Student: The target is the RlpA-like protein double-psi beta-barrel domain-containing protein from Steinernema hermaphroditum.

Target sequence: MFRPLLFVLAIAASTLTAFEFGEEYDGDFTYYDNSGYGACGSEINAAEEDLVAVSASFWTSDNTNNDPLCENVCVEVSYNGNSITVPVKDKCPSCEKQHLDLSKSAFEQLADIDVGHVYGAKWSFQRC

Starting antibody Fv: VH: EVQLVESGGGLVQPGGSLRLSCAASGFTFSSYLMVWVRQAPGKGLEWVAFISSDGDDKYYADTMKGRFTISRDNSKNTLYLQMNSLRAEDTAVYYCTRNTGPDHSKTVWGQGTLVTVSS VL: DIQMTQSPSSLSASVGDRVTITCSASSSIHYVYWYQQKPGKSPKPWIYRTSNLASGVPSRFSGSGSGTDFTLTISSLQPEDFATYYCQHDWDYPFTFGQGTKVEIK

Modelled complex:
Amino acid sequence: MFRPLLFVLAIAASTLTAFEFGEEYDGDFTYYDNSGYGACGSEINAAEEDLVAVSASFWTSDNTNNDPLCENVCVEVSYNGNSITVPVKDKCPSCEKQHLDLSKSAFEQLADIDVGHVYGAKWSFQRC
Amino acid sequence: EVQLVESGGGLVQPGGSLRLSCAASGFTFSSYLMVWVRQAPGKGLEWVAFISSDGDDKYYADTMKGRFTISRDNSKNTLYLQMNSLRAEDTAVYYCTRNTGPDHSKTVWGQGTLVTVSS
Amino acid sequence: DIQMTQSPSSLSASVGDRVTITCSASSSIHYVYWYQQKPGKSPKPWIYRTSNLASGVPSRFSGSGSGTDFTLTISSLQPEDFATYYCQHDWDYPFTFGQGTKVEIK
């Protein structure tokens, strides 16, 4: 008894996102150093872990723990010949799209902490 | 010198409409997100709405949703607040503010424009 | 919405007194921002990200706190410190303000 061959089309997840991988921003960055729960629902220590908070405009889910940004999404940031890649763990409600709020430990890899706010960076969303 | 000048306030009846303007000068207006904040006479500050620098992202406090529309014209360096279905509790001085990002330390406030909603 | 509750609503103190104003959030936040407003004037940024003084703010002012409980302290009250002080959070929209604390000089 032969079953007919069923072609199962791979349906790409139809998750609506407000971000695109590889889209480059000419942007800026600051840092924060808080501990607690980030928008993705994990405990974070921004003083000692490499991570980033990205603009609220990129978050689309009512429960931020379930946002597409929380699923294997990183940001690659380049400044002054140096580049880092850090996971998205948090939301920055007061950041414009091009503005990153890096963890202190991530910021220190790109600039002196005493600068506080760095302009002229390039960054993009990447898969981790 | 950075300046924000609000206008368009005045007396209006309940259920009426009013459009506030905020003229910006002394900075590149199109590079800054803008916020409306209001203050009822003798009362505290209340956050109303924001609009992103390019105008694509907007957020409203719940009490204003559906009644107020924030907009901007970057070619005229002007921020707007369209207020419809006005109520007595909307009586306030309305301030426009230039937000400089998450630290708020460089936020610039206008002088405010008074809206009075009274029959 | 996150509610910000200030205490006290008003106070009177003498020149030279130490003054403490508190701000409590209804849920945990990262930072609080303080504004000074004098009668008939627009608010001025005063303290940002909990403890950093805005430009031109005298060193007698300080801010501290974390989680839900934050304070603004004036170590030695001066006559020019007569004003209303507001706290604000920026954790989630709307970025609500506290109801204000009016400081009067005896």
């Amino acid at each position: 008894m032969f079953r007919p061959l069923l072609f199962v089309l791979a349906i790409a997840a139809s998750t609506l996102t407000a971000f695109e991988f590889g889209e480059e921003y000419d942007g800026d960055f600051t840092y924060y150093d808080n501990s607690g729960y980030g928008a993705c629902g994990s405990e974070i220590n921004a003083a000692e872990e490499d991570l980033v908070a990205v603009s609220a405009s990129f978050w689309t889910s009512d429960n931020t723990n379930n946002d597409p940004l929380c699923e294997n999404v990183c940001v690659e940031v380049s400044y002054n010949g140096n580049s880092i890649t850090v996971p998205v763990k948090d939301k920055c409600p007061s950041c414009e799209k091009q503005h990153l709020d890096l963890s202190k430990s991530a910021f220190e890899q790109l600039a002196d902490i005493d600068v506080g706010h760095v302009y002229g960076a390039k960054w993009s969303f990447q898969r981790c | 010198e950075v300046q924000l000048v609000e206008s368009g306030g005045g007396l209006v009846q309940p259920g009426g409409s009013l459009r506030l303007s905020c003229a910006a000068s002394g900075f590149t207006f199109s590079s800054y997100l803008m916020v409306w904040v209001r203050q009822a006479p003798g009362k505290g500050l209340e956050w109303v709405a924001f609009i992103s620098s390019d105008g694509d992202d907007k957020y409203y406090a719940d009490t204003m949703k559906g009644r107020f529309t924030i907009s901007r014209d970057n070619s005229k360096n002007t921020l707007y607040l369209q207020m419809n279905s006005l109520r007595a509790e909307d009586t306030a001085v309305y301030y426009c503010t230039r937000n400089t990002g998450p630290d708020h330390s460089k936020t610039v406030w206008g002088q405010g424009t008074l809206v009075t909603v009274s029959s | 919405d996150i509610q910000m509750t200030q205490s006290p609503s008003s106070l009177s103190a003498s020149v030279g007194d130490r003054v403490t104003i508190t701000c409590s959030a209804s849920s945990s936040i990262h930072y609080v921002y303080w504004y000074q407003q004098k009668p008939g004037k627009s608010p001025k940024p005063w303290i940002y990200r909990t403890s950093n003084l805005a430009s031109g703010v005298p060193s007698r002012f300080s801010g501290s706190g974390s989680g839900t409980d934050f304070t603004l302290t004036i170590s030695s009250l001066q006559p020019e410190d007569f004003a209303t002080y507001y706290c604000q959070h920026d954790w989630d929209y709307p970025f609500t303000f506290g109801q204000g604390t009016k400081v009067e000089i005896k």

Tutor: All the structures and binding outcomes here are computational predictions, and none has been measured.

Student: Numbering each chain sequentially, what does light D90→G do?

Tutor: It scores below the starting design. This CDR-L3 aspartate hydrogen-bonds to target S94, and glycine has no side chain to do so. That loss may be the cause, though the mutant cannot be placed reliably on the target.

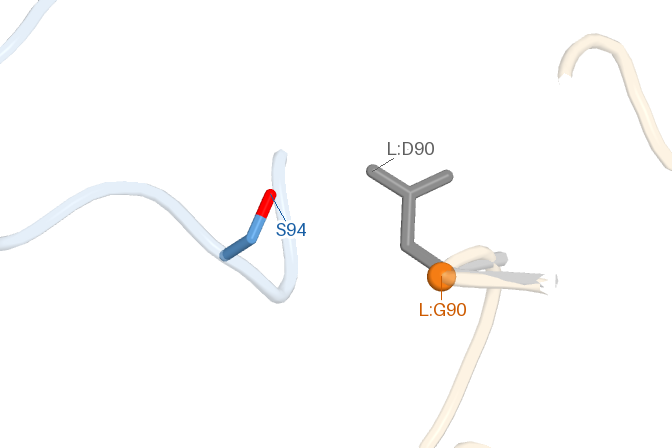
Light D90→G laid onto the earlier pose near target S94, with the old side chain gray, the new residue orange and target residues blue. Throughout, dashed lines are the polar contacts of just the one model drawn; the text follows the consensus of the predictions, so the two can differ.

Student: What about light H30→R, in CDR-L1?

Tutor: The predicted effect is positive, making this the best design so far. Histidine's backbone hydrogen bond to target N34 gives way to a salt bridge between arginine and target D90. A long, positive side chain probably suits that acidic spot.

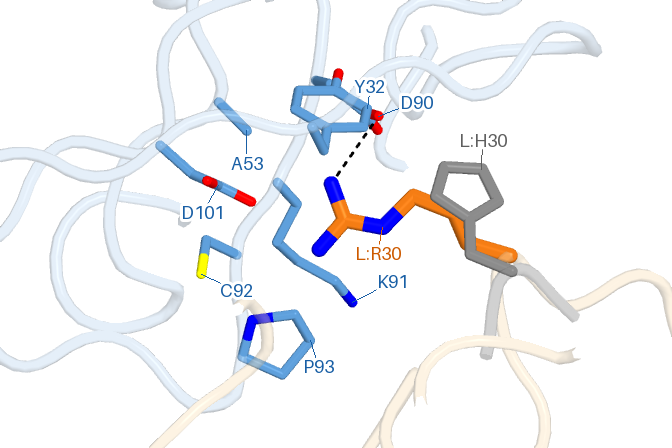
Light H30→R, with target residues including Y32, D90 and D101.

Student: And heavy L33→S, in CDR-H1?

Tutor: This mutant scores below the best design so far, so leucine stays. Leucine rests against target E96, whereas serine hydrogen-bonds to it through both backbone and side chain. In this setting, the bonds may not repay the lost packing.

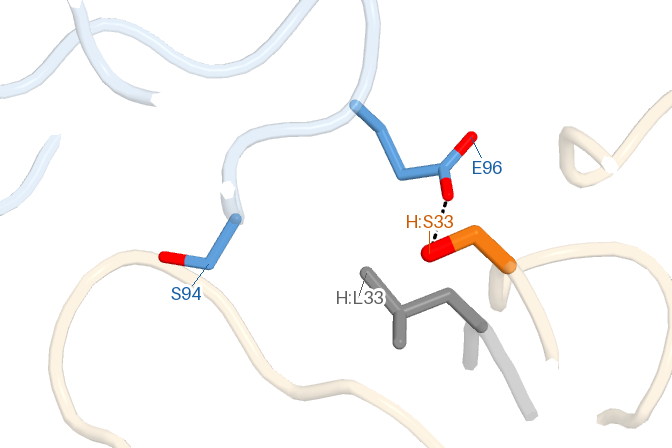
Heavy L33→S beside target S94 and E96.

Student: How does heavy D54→R / heavy D103→H / light D90→Y / light D92→Q fare?

Tutor: Its predicted effect is strongly negative, and no dependable pose emerges. Neither heavy aspartate has a steady contact beforehand, and light D92 only grazes target K91. Replacing light D90, the partner of target S94, is one suspect among the four substitutions.

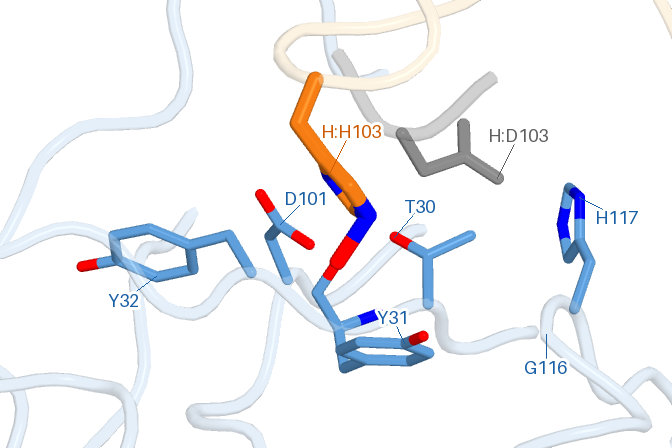
Heavy D103→H, with target residues including T30, D101 and H117.

Student: What happens with heavy S105→D / light W91→D?

Tutor: It scores above the best design so far, and both substitutions carry forward. Heavy 105 has no steady contact either way. Light 91 trades packing against target K91 for a faint touch on target P93. The gains lie elsewhere: heavy P102 packs against target H99, heavy D103 hydrogen-bonds to target H117, and light R30 meets target N34. The loops may settle better, but neither substitution can be credited alone.

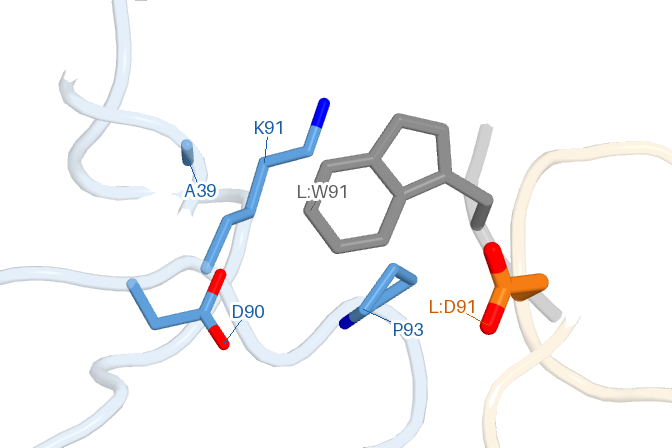
Light W91→D near target A39, D90, K91 and P93.

Student: And heavy L33→S / light I29→V / light Y31→H / light Y93→F?

Tutor: The predicted effect is large and positive, so all four are kept. Heavy S33 again hydrogen-bonds to target E96, and light 29 gains a backbone bond to target N34. Light 31 still packs against target Y32, but its hydrogen bond moves from the backbone of target D33 to target D101, a natural acceptor for histidine. Light 93, lacking its hydroxyl, now packs against target P93 instead of bonding to its backbone.

Heavy D103 and K106 also gain bonds to target Y119, and light S28 to target N34, while heavy S53, light R30 and light R49 each lose a contact. Since heavy L33→S is unfavorable alone in the earlier design, it either depends on context or is carried by the others.

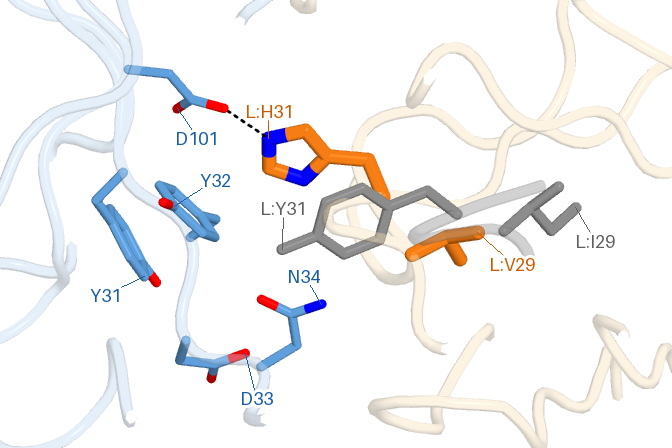
Light Y31→H / light I29→V, with target residues including Y32, N34 and D101.

Student: What does light R30→K do?

Tutor: It scores far below the best design so far. By now, arginine lies against target Y32 and C92 and forms its salt bridge with target D101. Lysine keeps the target Y32 contact and bonds to target N34 and K91, but lacks the bridge. The pose shifts, and heavy K106 and light S28 lose hydrogen bonds. Arginine's broad, flat tip seems to matter beyond its charge.

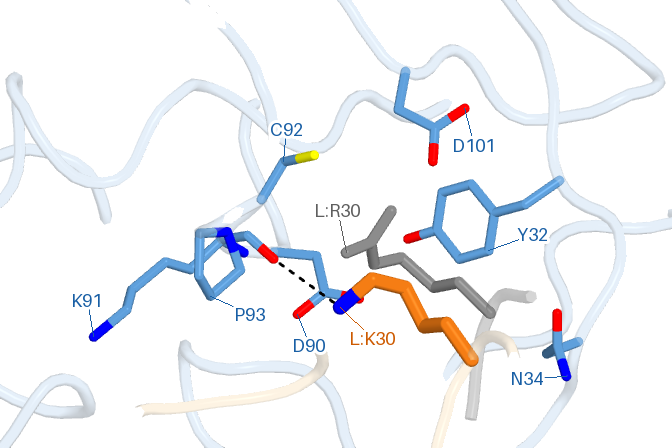
Light R30→K, with target residues including Y32, C92 and D101.

Student: And heavy P102→A, in CDR-H3?

Tutor: The predicted effect is strongly negative. Proline nestles against target C92, C95 and H99, while alanine merely brushes target S94 and E96. Heavy K106 loses its bond to target Y119, and light D92 its salt bridge with target K91. The ring probably both fills this patch and shapes the loop.

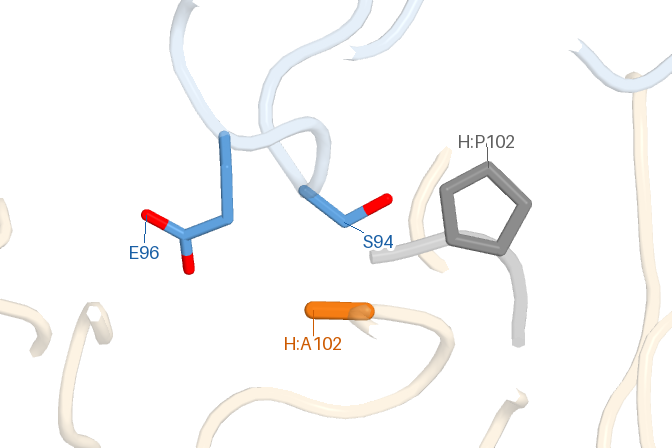
Heavy P102→A near target S94 and E96, with the old binder laid onto the new pose.

Student: What about heavy S33→T / heavy F50→N?

Tutor: That pair scores far below the best design so far. Threonine preserves the bonds to target E96, heavy 50 loses only a glancing contact with target P93, and heavy D57 gains packing against target S57. These contacts do not explain the drop.

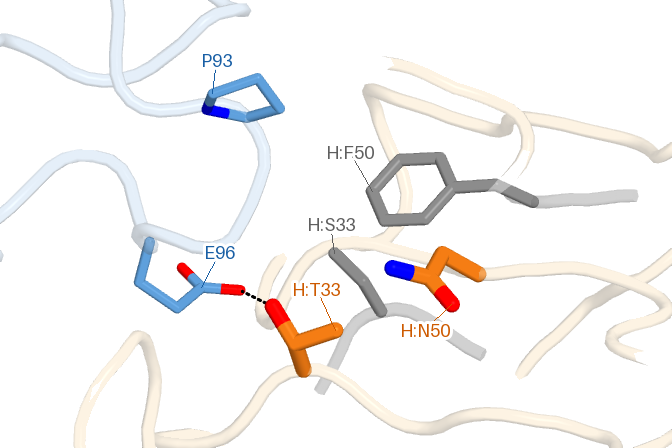
Heavy S33→T / heavy F50→N beside target P93 and E96.

Student: How does heavy P102→F compare?

Tutor: It has a large negative predicted effect. Phenylalanine keeps proline's partners and adds target T30, with other contacts gained elsewhere, though light S28 loses its bond to the target S35 backbone. Since smaller and larger side chains both fall short, proline's backbone constraint may be what counts.

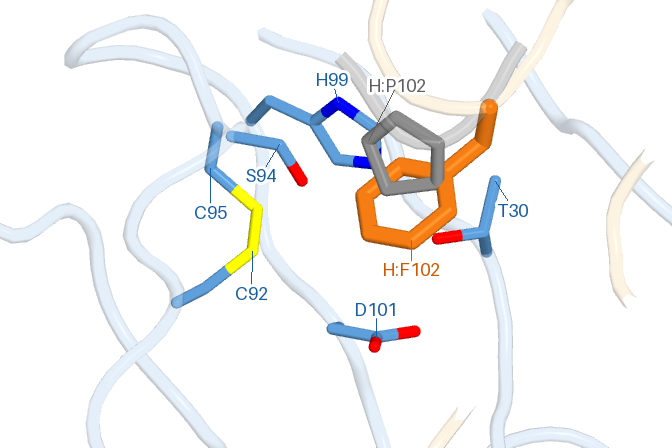
Heavy P102→F, with target residues including T30, C92, C95 and H99.

Student: And heavy F50→P / heavy D57→S, both in CDR-H2?

Tutor: The mutant scores far below the best design so far, and its placement is uncertain. The original residues only skim target P93 and S57, respectively, so lost contacts explain little. Proline might distort the antibody's backbone here.

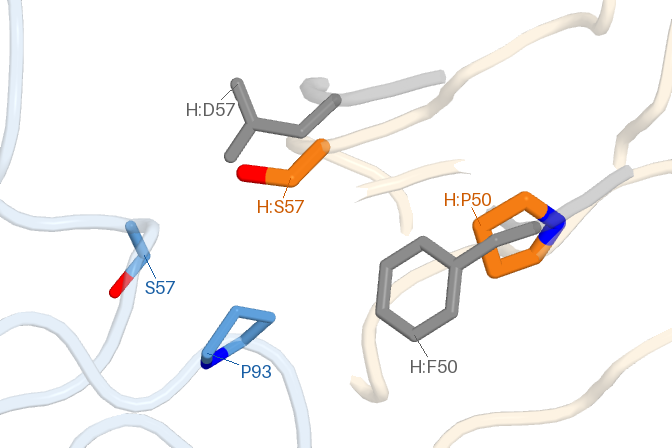
Heavy D57→S / heavy F50→P near target S57 and P93.

Student: What comes of light H31→R / light R49→H?

Tutor: A strongly negative predicted effect. Light R31 makes a salt bridge with target D101 but gives up packing against target Y32. Light 49, in CDR-L2, loses target T30, and light R30 comes away from target C92. The added charge pair apparently cannot replace that packing.

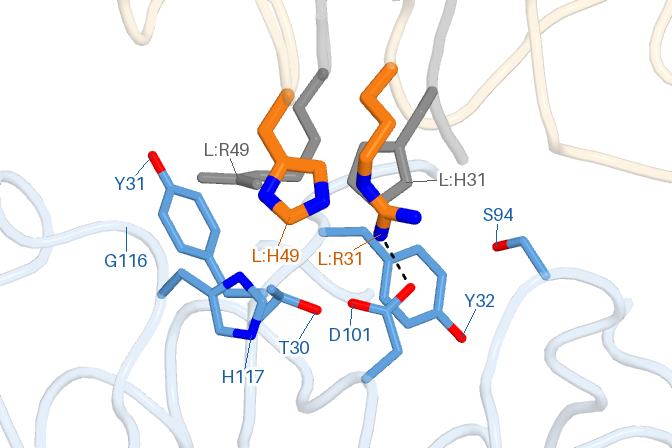
Light H31→R / light R49→H, with target residues including T30, Y32 and D101.

Student: What about heavy S31→Y / heavy S33→L / heavy P102→D / light R49→L?

Tutor: It scores far below the best design so far. Heavy 31 and light 49 keep their contacts, but heavy 33 exchanges its bonds to target E96 for packing against target S94. Heavy D102 bonds to target H99 and H117 yet sits near target D28, where like charges may repel. Heavy D103, heavy K106 and light D92 also lose contacts, so several causes are possible.

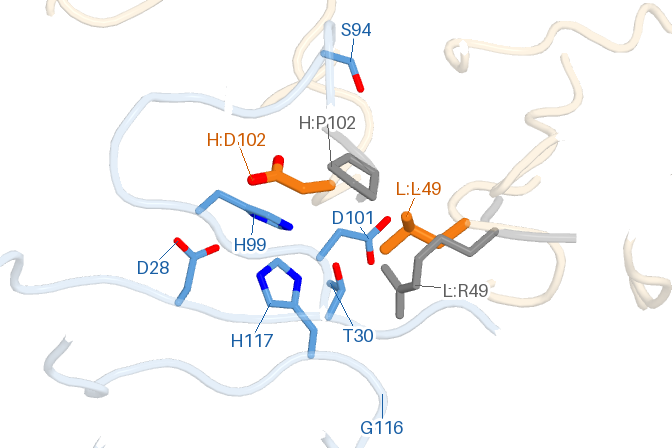
Heavy P102→D / light R49→L, with target residues including D28, T30, H99 and H117.

Student: And heavy S33→T / heavy S53→L / heavy G101→L / light F95→I?

Tutor: The predicted effect is large and negative, with no trustworthy pose to inspect. Beforehand, heavy S33 bonds to target E96, heavy S53 grazes it, and light F95 packs against target P93 and S94. Heavy G101 lies just beside target S94 and C95, where leucine might not fit.

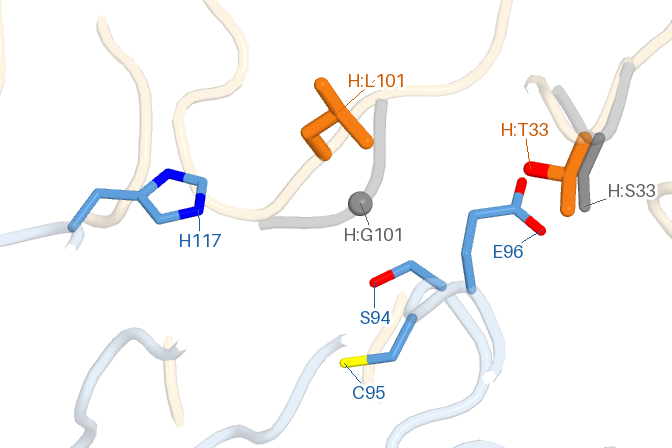
Heavy G101→L / heavy S33→T laid onto the earlier pose, near target S94, C95, E96 and H117.

Student: How about heavy K106→M / light V29→I / light R30→H / light S51→N?

Tutor: This scores far below the best design so far and has no reliable pose. Light S51 has no steady contact to lose. However, methionine cannot reproduce lysine's bond to target Y119, and mostly neutral histidine is unlikely to keep arginine's bridge to target D101. Either could contribute.

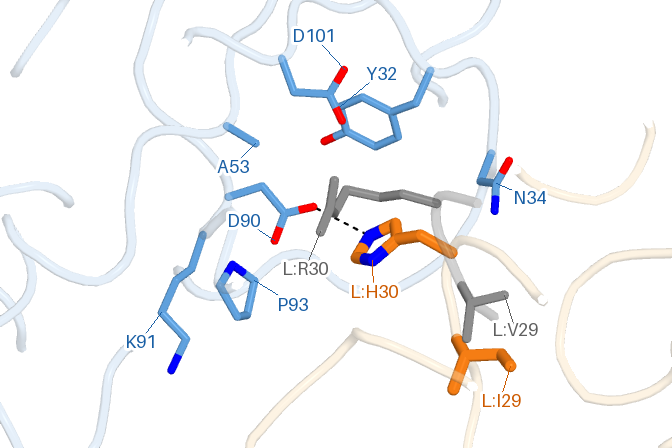
Light R30→H / light V29→I, with target residues including Y32, N34 and D101.

Student: What does light V29→I / light R30→H / light H31→Y / light D91→W do?

Tutor: Restoring these starting residues has a strongly negative predicted effect. Light 29 loses its bond to target N34, light H30 turns to target N34 and D90, and light W91 packs against target A39 and D90. Light 30 and 31 both release target D101, which light R49 picks up. The pose shifts, and heavy D103 and K106 lose target Y119, suggesting that the light loops help position CDR-H3.

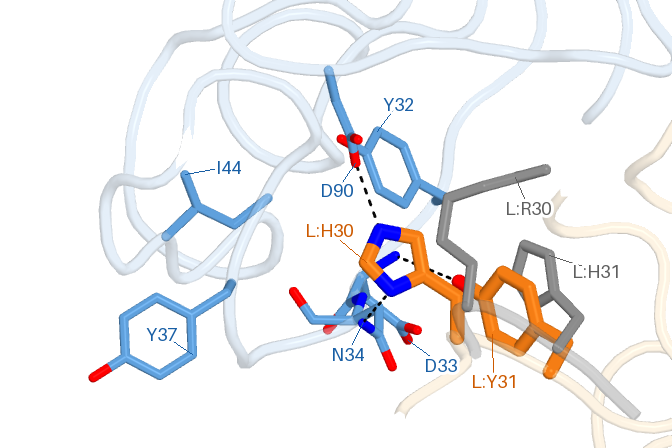
Light R30→H / light H31→Y near target Y32, N34 and D90, with the old binder laid onto the new pose.

Student: And heavy Y32→H / light R30→H / light H31→Y / light D91→W?

Tutor: It scores far below the best design so far, even with light V29 retained. Heavy 32 and light 91 make only faint contacts either way. Target D101 again passes from light 30 and 31 to light R49, while heavy D103 and light S28 lose hydrogen bonds. Reaching that aspartate from CDR-L1 appears preferable.

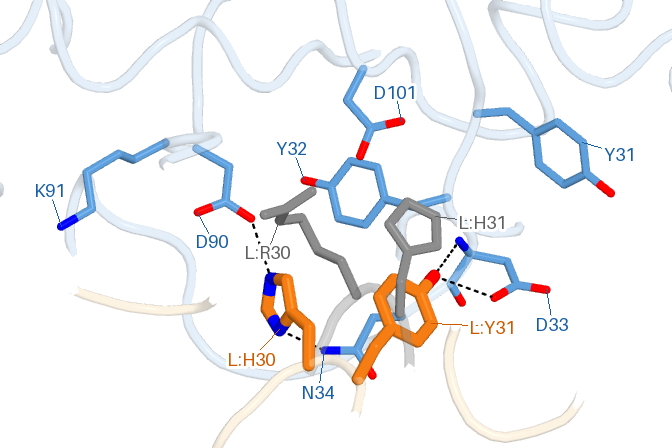
Light R30→H / light H31→Y, with target residues including Y32, N34, D90 and D101.

Student: Which design is best overall?

Tutor: The one combining heavy L33→S / heavy S105→D / light I29→V / light H30→R / light Y31→H / light W91→D / light Y93→F. It scores far above the start, with a confidently predicted interface.

Its sequence: VH: EVQLVESGGGLVQPGGSLRLSCAASGFTFSSYSMVWVRQAPGKGLEWVAFISSDGDDKYYADTMKGRFTISRDNSKNTLYLQMNSLRAEDTAVYYCTRNTGPDHDKTVWGQGTLVTVSS VL: DIQMTQSPSSLSASVGDRVTITCSASSSVRHVYWYQQKPGKSPKPWIYRTSNLASGVPSRFSGSGSGTDFTLTISSLQPEDFATYYCQHDDDFPFTFGQGTKVEIK

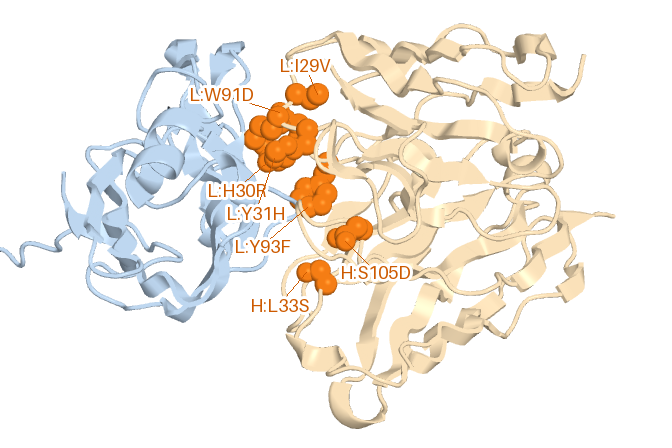
The whole final complex, with the target pale blue, the binder pale orange and side chains differing from the start as orange spheres.

Student: So what does this target want from a binder?

Tutor: The predictions most clearly favor arginine at light 30, against target Y32, C92 and D101, and proline at heavy 102, against target C92, C95 and H99. A single substitution also supports aspartate at light 90, bonding to target S94.

With less certainty, they favor histidine at light 31 for target Y32 and D101, aromatic rings at light 93 and 95 over target P93, and hydrogen-bonding side chains at heavy 103 and 106 around target H117 and Y119. Serine at heavy 33 reaches target E96, but its own benefit is unproven.

They argue against lysine at light 30, smaller or bulkier replacements for heavy P102, combinations that remove heavy F50, and trading established packing for an extra polar contact.